# A nanobody against a bacterial SMP-30/Gluconolactonase/LRE-like region domain-containing protein

Target sequence: MDRYEGKRLNRPNDVVCKSDGSLWFTDPGLRVPLAERELPYAGVYRIAADGVVTLMADCEYPNGLAFSPDERTLYVANTRWTAYIHAFELDAAGKVLRRRIFADMSSDEPDGVPDGMKVDVEGRVYCTGPGGTWVFAADGRRLGIIRTPEIPANLAFGGPDLKTLFFTARTSIYTLRVTTPGQPHPWYRVRKG

Starting nanobody, numbered sequentially along the chain: QVQLQESGGGLVQPGGSLRLSCSASGSIPFIFSMGWYRQALGKQRELVANINYREIADYIDSVKGRFTISRDNAKNMVYLQMNSLKPEDTAVYFCNAVVILDLATGEYDKYWGQGTQVTVSS

In silico complex, binder last:
């Protein structure tokens, strides 16, 4: 990760689409200048279909984000100053009901921070981090770390069966075949039927 | 309920040192992390330093090398040693804690102290 000044990382970092058509994104430094209702600056934001932007949860340094398969949980990687993954439990309207520490990602590894994140159809959470890409069960138990020659910043499921992980690193893209597919785009999930 | 109490603020000349302390008391299941934020007059509150339960610390760049955060888990204390203080460090310093309320689920909340004034002035 090309980071030195924390302020250079205070830009919108990642975005995900929910099945209801809303867009959810992380911004470590977005300001929303509302009159008497100025919102916290770093956090997870939602863009409704009508374009209204709402701060859904404050975070120290939010980065990668991904929904659980049932969209009742939103996972958000916290890059700094404490390395961990938030789990925000949502109601049907997208309001945050509870917040939990899904997983501690602090490490003695010299390189890597919580950054890109994806969730597969079984609810496993993949998050790039110290030493590689950390893989967690839906209950937060760490299943392992996928190590690549370079620490990736992000990842994606791809291929015709969504069973190829692509890891984007500074100089290369690395791939790995997996047995559980990633989640299809919400547009395609709604059209199943 | 968790209560945080800061101490150690004061007036100091440029180049001087201060040590801030913060104690956590009350019903405390588990402190995941503690940290220091500061708010200068007319500015927004900013994170300065944070330390988690494994004593892994991080800092904003402007204080790195001058400030040191540490914690004493047995006493539920966090400290901020501030050396080589500059006028730009003048602010109210707030202690913050992320406390896990339910160990089985990981549910957490954030708690704040009342703040302690640090003034660096010739």
């Amino acid at each position: 990760m090309d980071r030195y000044e924390g302020k250079r990382l205070n830009r919108p970092n990642d975005v995900v689409c929910k099945s209801d058509g809303s867009l959810w994104f992380t911004d470590p430094g977005l300001r929303v200048p509302l009159a008497e209702r100025e919102l916290p600056y770093a956090g997870v934001y939602r863009i409704a279909a009508d374009g209204v932007v709402t701060l859904m949860a404050d975070c120290e340094y939010p980065n990668g984000l991904a929904f659980s398969p049932d969209e009742r949980t939103l996972y958000v990687a916290n890059t700094r100053w404490t390395a961990y993954i938030h789990a925000f439990e949502l109601d049907a309207a997208g309001k945050v009901l509870r917040r939990r520490i899904f997983a501690d990602m602090s490490s003695d590894e010299p390189d890597g921070v919580p950054d890109g994140m994806k969730v597969d159809v079984e609810g496993r959470v993949y998050c790039t981090g110290p030493g590689g890409t950390w893989v967690f069960a839906a209950d937060g138990r760490r299943l392992g770390i996928i190590r690549t020659p370079e620490i990736p910043a992000n990842l994606a499921f791809g291929g015709p069966d969504l069973k190829t992980l692509f890891f984007t690193a500074r100089t290369s893209i690395y791939t790995l075949r997996v047995t559980t597919p990633g989640q299809p785009h919400p547009w395609y999930r709604v059209r199943k039927g | 309920q968790v209560q945080l109490q800061e101490s150690g603020g004061g007036l100091v000349q440029p180049g001087g040192s201060l040590r801030l302390s913060c104690s956590a008391s009350g019903s405390i299941p588990f402190i995941f992390s503690m940290g220091w934020y500061r708010q200068a007059l007319g500015k927004q509150r900013e994170l300065v330093a944070n330390i988690n339960y494994r004593e892994i610390a991080d800092y904003i760049d402007s204080v790195k090398g001058r400030f040191t955060i540490s914690r004493d888990n047995a006493k539920n204390m966090v400290y901020l040693q501030m050396n080589s203080l500059k006028p730009e460090d003048t602010a109210v310093y707030f202690c913050n804690a992320v406390v896990i309320l339910d160990l089985a689920t990981g549910e957490y909340d954030k708690y704040w102290g009342q703040g302690t004034q640090v003034t660096v002035s010739s």

All structures and binding effects described here come from computational prediction, not from experiment.

## 1. Binder positions 33, 107 and 108

The first mutant swaps S to P at position 33, E to Y at 107 and Y to W at 108. S33 grazes target T82, and E107 rests on target R98. Y108 hydrogen-bonds to target H86, pairs backbones with R99 and packs against R99, R100 and I101.

The calculation strongly disfavors the mutant. No reliable pose emerges to explain why, and the starting design remains the parent, the best so far.

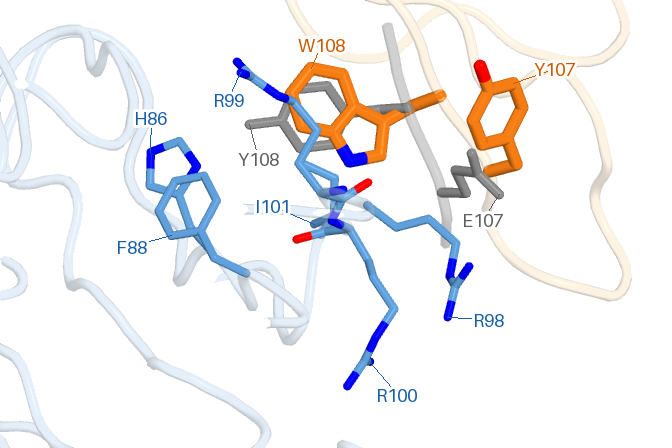
Y108W and E107Y overlaid on the parent's pose near target H86 and R98 to I101, with old side chains gray, new ones orange and target residues blue. In every panel, a dashed line is a polar contact in that particular model; the text goes by what most predictions agree on, which may be fewer bonds.

## 2. Binder position 104

The swap is A to K at position 104, in CDR3, where alanine has no steady target contact.

Predicted affinity is higher, and this mutant becomes the parent. The lysine makes no steady contact either. Binder N50 and D58 gain contacts with target W81 and R80 respectively, while two with target S106 disappear, so the benefit may be indirect.

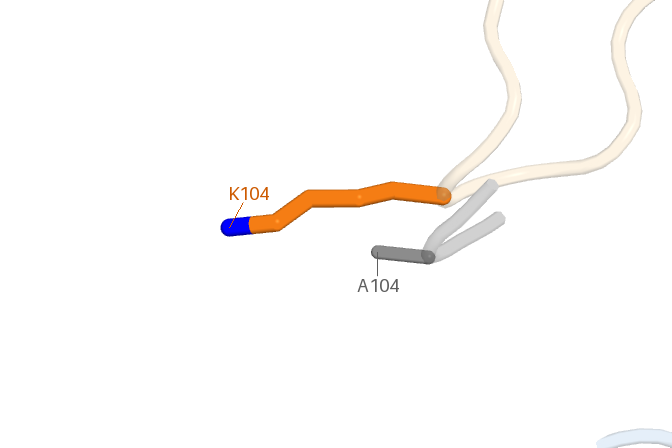
A104K, with no target residue close enough to draw.

## 3. Binder positions 59 and 109

Y to L at position 59 accompanies D to R at 109. The backbone of Y59 hydrogen-bonds to target R80, and D109 forms a salt bridge with target R99.

Predicted affinity is far lower, so the parent stays. The pose is uncertain, though placing one arginine beside another is a plausible liability.

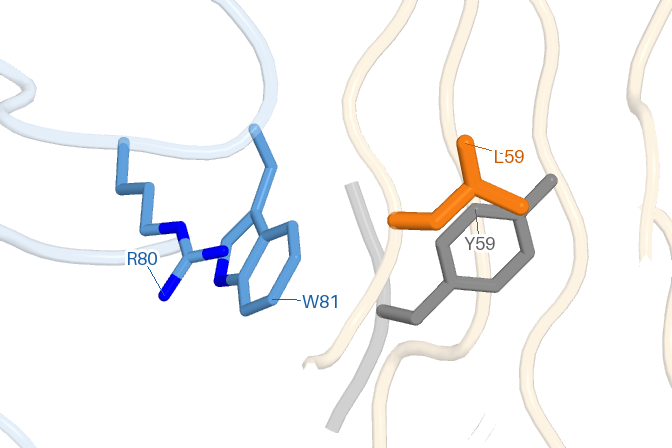
Y59L beside target R80 and W81.

## 4. Binder positions 59, 106 and 108

This mutant has Y to F at position 59, G to K at 106 and Y to H at 108. Y59 bonds to target R80, G106 pairs backbones with target I101, and Y108 lies along that same strand.

The combination is heavily disfavored by the calculation and dropped. K106 and H108 preserve the old contacts, but F59 loses its bond and binder D58 stops packing on R80. A looser hold on that loop may contribute.

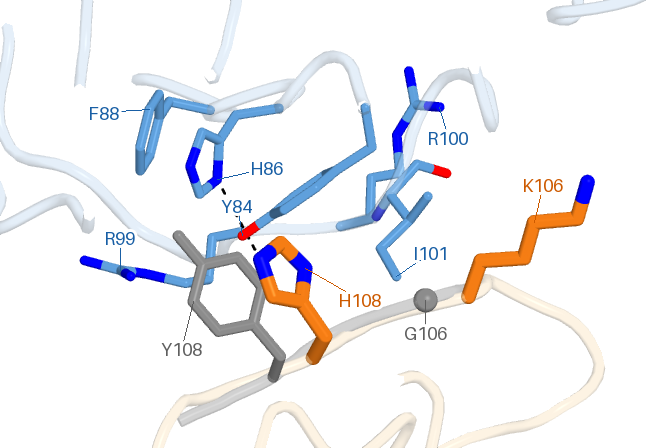
Y108H and G106K near target H86, R99, R100 and I101.

## 5. Binder positions 105 and 108

The swaps are T to K at position 105, which brushes target R100 and I101, and Y to F at 108, which bonds to target H86.

Predicted affinity falls sharply, and neither swap is kept. Phenylalanine lacks the hydrogen-bonding hydroxyl and lysine adds positive charge near arginines, but without a trustworthy pose both explanations are tentative.

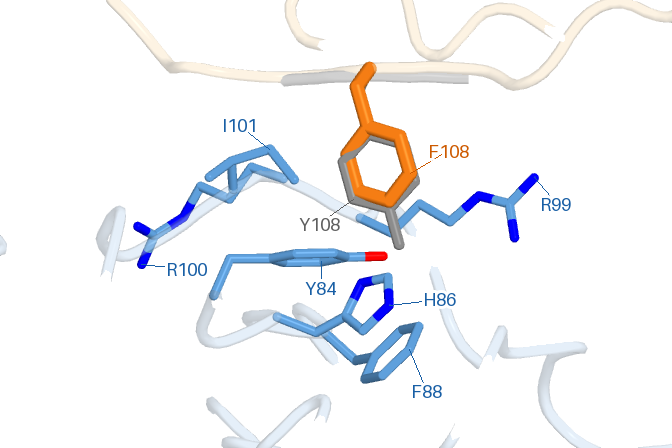
Y108F near target H86, R99, R100 and I101.

## 6. Binder positions 106 and 110

G to Y at position 106 comes with K to H at 110. G106 pairs with target I101, while K110 forms salt bridges with target D58 and E60.

The calculation favors the parent by a wide margin. Y106 keeps the pairing and adds packing, but H110 loses both salt bridges, and contacts with target R80 also fade. A shorter, mostly neutral histidine probably serves this acidic patch poorly.

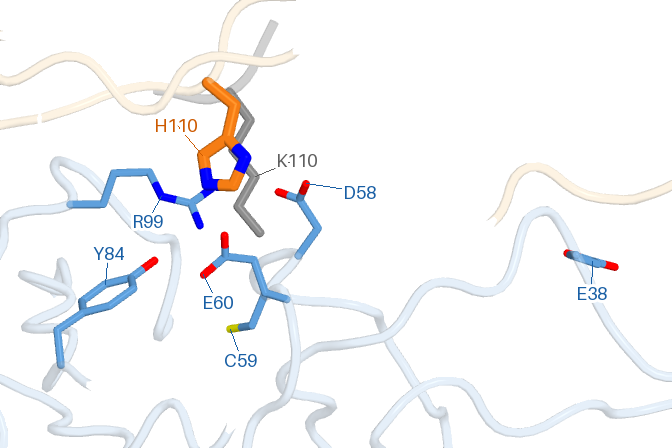
K110H near target D58, E60, Y84 and R99.

## 7. Binder position 108

A single swap, Y to D at position 108, replaces the ring lying against target R99, R100 and I101.

Predicted affinity is much lower, and the tyrosine stays. The pose shifts, with the aspartate meeting target R80 and W81 instead. Its new salt bridge to R80 apparently cannot make up for the lost strand contacts.

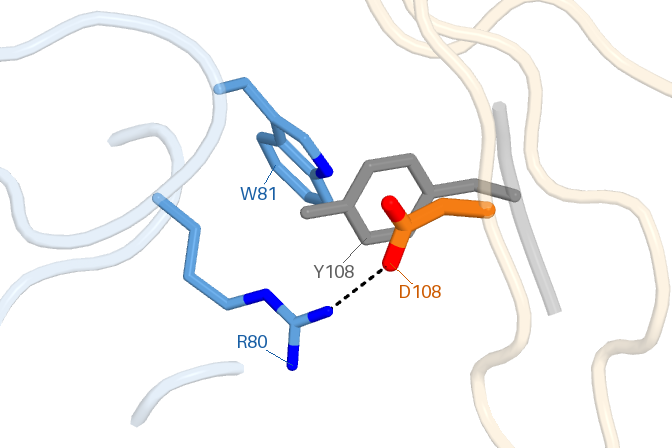
Y108D beside target R80 and W81, with the parent overlaid on the new pose.

## 8. Binder position 108

Here the swap is Y to I at position 108, where tyrosine both packs on the target strand and bonds to target H86.

This mutant is strongly disfavored by the calculation and set aside. Isoleucine retains the backbone pairing and packing but cannot bond to H86, and binder D109 loses its bridge to target R99. Hydrophobic bulk alone seems insufficient.

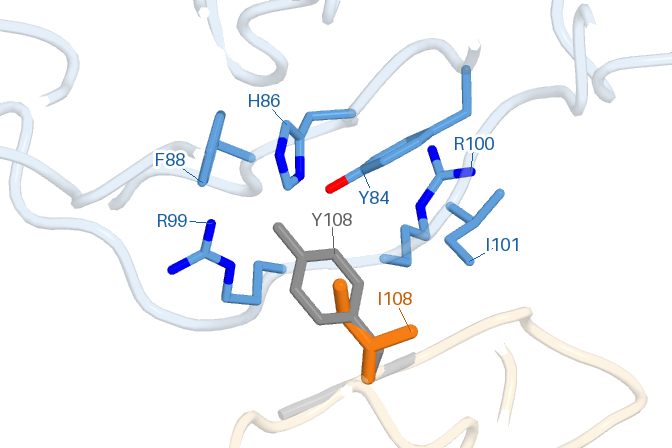
Y108I near target H86, R99, R100 and I101.

## 9. Binder positions 100 and 107

I to Y at position 100 joins E to D at 107. The old residues pack on target I101 and R98, respectively.

Predicted affinity drops steeply, leaving the parent in place. Y100 still touches I101 and D107 gains a salt bridge to R98, but the pose moves and contacts with target R80, W81 and D104 rearrange. That displacement may outweigh the new bridge.

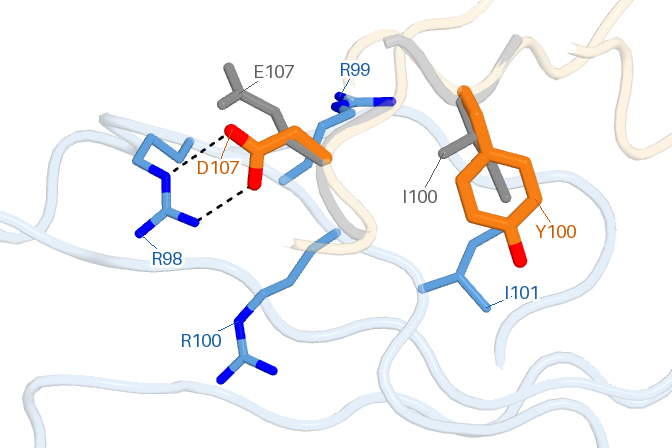
E107D and I100Y along target R98 to I101.

## 10. Binder position 58

The swap is D to N at position 58, in CDR2. The aspartate packs on target R80 and W81 and forms a salt bridge with R80.

The calculation strongly disfavors it, so aspartate is retained. Asparagine still packs on W81 and bonds to its backbone, but the bridge is gone, as is binder Y59's bond to R80. Since the side chains are similar in size, charge is the likely difference.

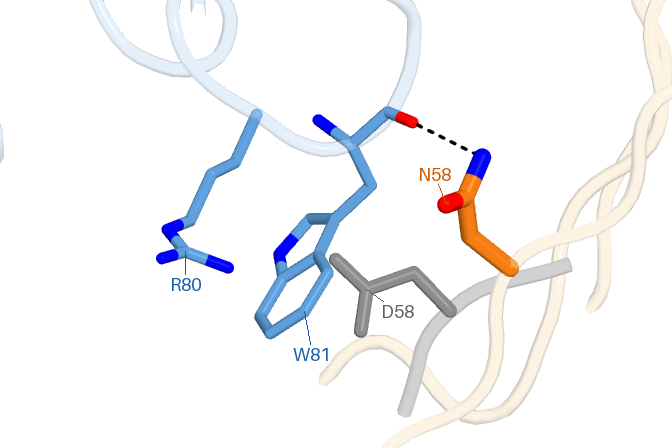
D58N beside target R80 and W81.

## 11. Binder positions 32, 105 and 110

This mutant carries F to V at position 32, T to W at 105 and K to W at 110. F32 packs on target T82, Y84 and I101, T105 skims target R100 and I101, and K110 bridges target D58 and E60.

Predicted affinity is far below that of the parent, which stays. No dependable pose forms. Losing the ring at 32 or the charge at 110 could each contribute.

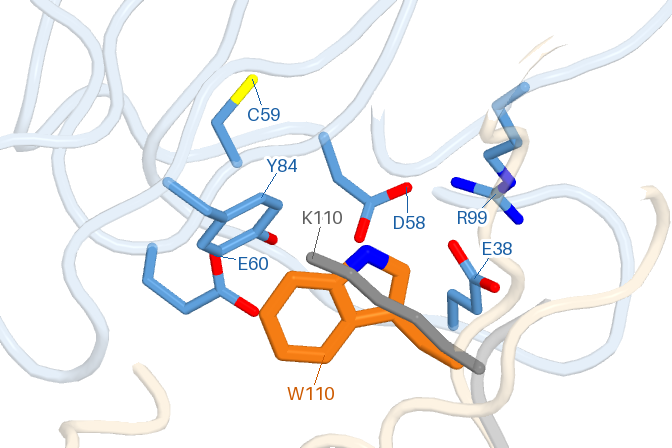
K110W overlaid on the parent's pose near target D58 and E60.

## 12. Binder positions 98 and 106

V to L at position 98 is paired with G to N at 106. V98 only just reaches target E60, and G106 meets target I101 through its backbone.

The pair is favored by the calculation and becomes the parent. L98 packs on target Y84 and I101, while N106 keeps the pairing and adds packing and another hydrogen bond to the I101 backbone. Both plausibly improve the fit, though their shares cannot be separated.

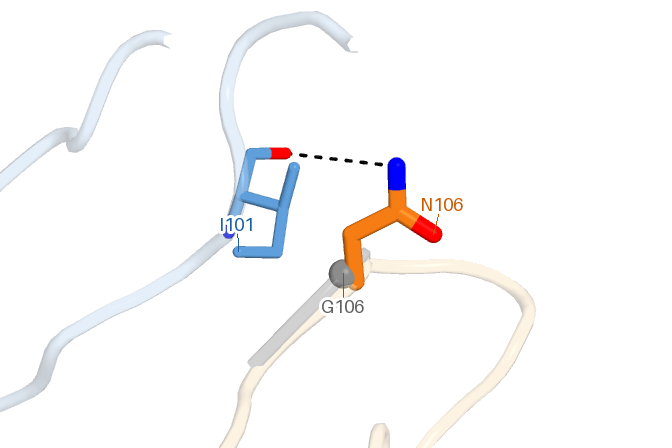
G106N beside target I101.

## 13. Binder positions 52, 54 and 109

The swaps are N to L at position 52, R to Y at 54 and D to E at 109. N52 grazes target T82 and S106. R54 bridges target D104 and bonds to the S106 backbone, and D109 bridges target R99.

Predicted affinity is much lower, and all three are discarded. L52 and Y54 make only glancing contact, and E109 makes no steady contact. Losing two salt bridges is a likely cost.

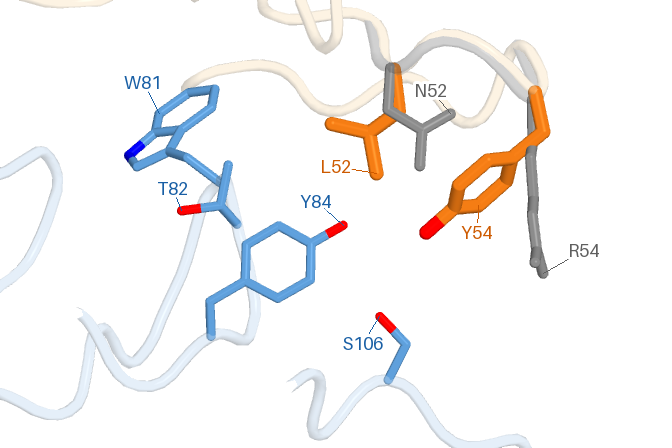
R54Y and N52L near target W81, T82, Y84 and S106, with the parent overlaid on the new pose.

## 14. Binder positions 54 and 105

R to Y at position 54 now comes with T to R at 105. R54 engages target D104 and S106, while T105 lightly touches target R100.

By a large margin, the calculation prefers the parent. Y54 loses the arginine's bonds, binder Y53 lets go of target D104, and R105 sits near the like-charged target R98. Both lost attraction and added repulsion may matter.

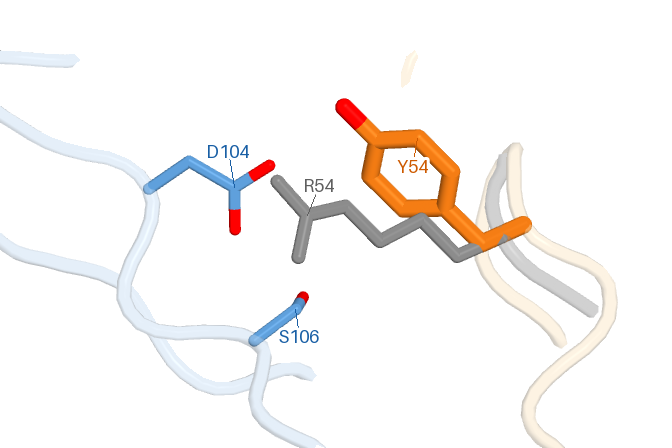
R54Y beside target D104 and S106.

## 15. Binder position 98

The swap is L to I at position 98, where leucine packs on target Y84 and I101.

Predicted affinity is essentially unchanged, and leucine is kept. Isoleucine packs only on Y84, while binder N52 and I56 regain contact with target S106. The site appears to tolerate either branched shape.

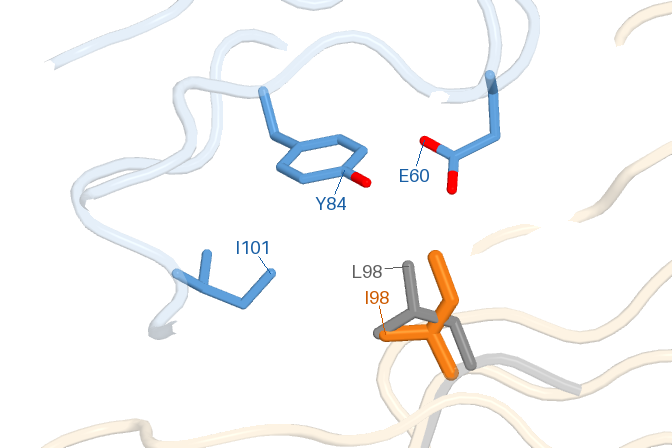
L98I near target E60, Y84 and I101.

## 16. Binder positions 59 and 107

Y to N at position 59 accompanies E to R at 107. Y59 bonds through its backbone to target R80, and E107 rests on target R98.

The mutant is disfavored by the calculation and not adopted. N59 keeps its bond and adds one to target W81, and R107 still packs on R98. Repulsion between these arginines may contribute, as may binder F32's lost packing on target T82.

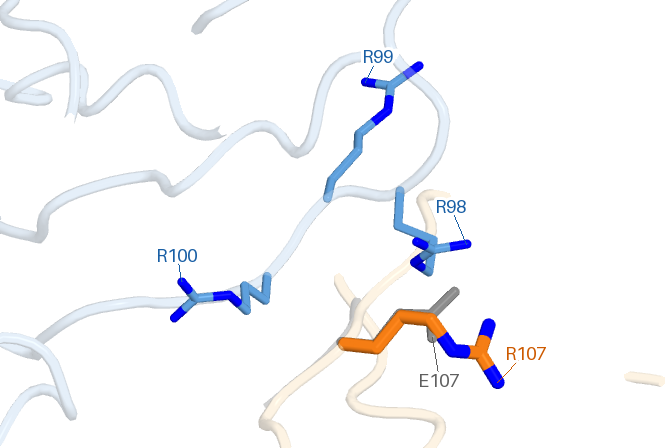
E107R near target R98, R99 and R100.

## 17. Binder positions 32, 33 and 57

This mutant swaps F to Y at position 32, S to N at 33 and A to P at 57. F32 packs on target T82, Y84, I101 and D104, S33 grazes T82, and A57 has no steady contact.

Predicted affinity rises, and all three are carried forward. Y32 keeps most of the packing and hydrogen-bonds to D104, N33 bonds to and packs on T82, and P57 stays clear of the target. The added bonds are a plausible cause, although no swap is tested alone.

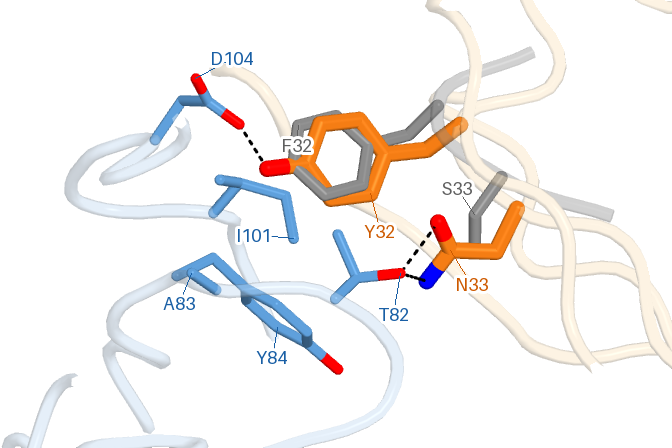
F32Y and S33N near target T82, Y84, I101 and D104.

## What the predictions favor

The best design carries Y32, N33, P57, L98, K104 and N106. Its interface is confidently modelled, and its predicted affinity is far higher than that of the starting design.

Final sequence: QVQLQESGGGLVQPGGSLRLSCSASGSIPFIYNMGWYRQALGKQRELVANINYREIPDYIDSVKGRFTISRDNAKNMVYLQMNSLKPEDTAVYFCNALVILDLKTNEYDKYWGQGTQVTVSS

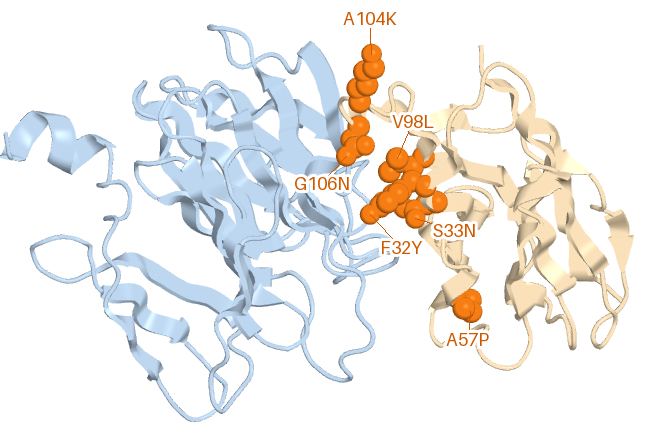
The final complex, with the target pale blue, the binder pale orange and side chains that differ from the start shown as orange spheres.

The predictions favor a CDR3 that pairs backbones with target R99 and I101 through binder positions 108 and 106. Tyrosine at 108, which also bonds to target H86, and aspartate at 58, facing target R80, have the clearest support from single swaps.

Target Y84 and I101 suit an aromatic ring at binder position 32 and leucine or isoleucine at 98. Polar groups at 32, 33 and 106 appear useful when they add hydrogen bonds while preserving packing.

Combined swaps suggest keeping binder K110 opposite target D58 and E60, binder D109 opposite target R99, and binder R54 near target D104. They also argue against positive charge at binder positions 105, 107 and 109, beside the target's arginine-rich strand, and against trading established contacts for a new salt bridge in a shifted pose.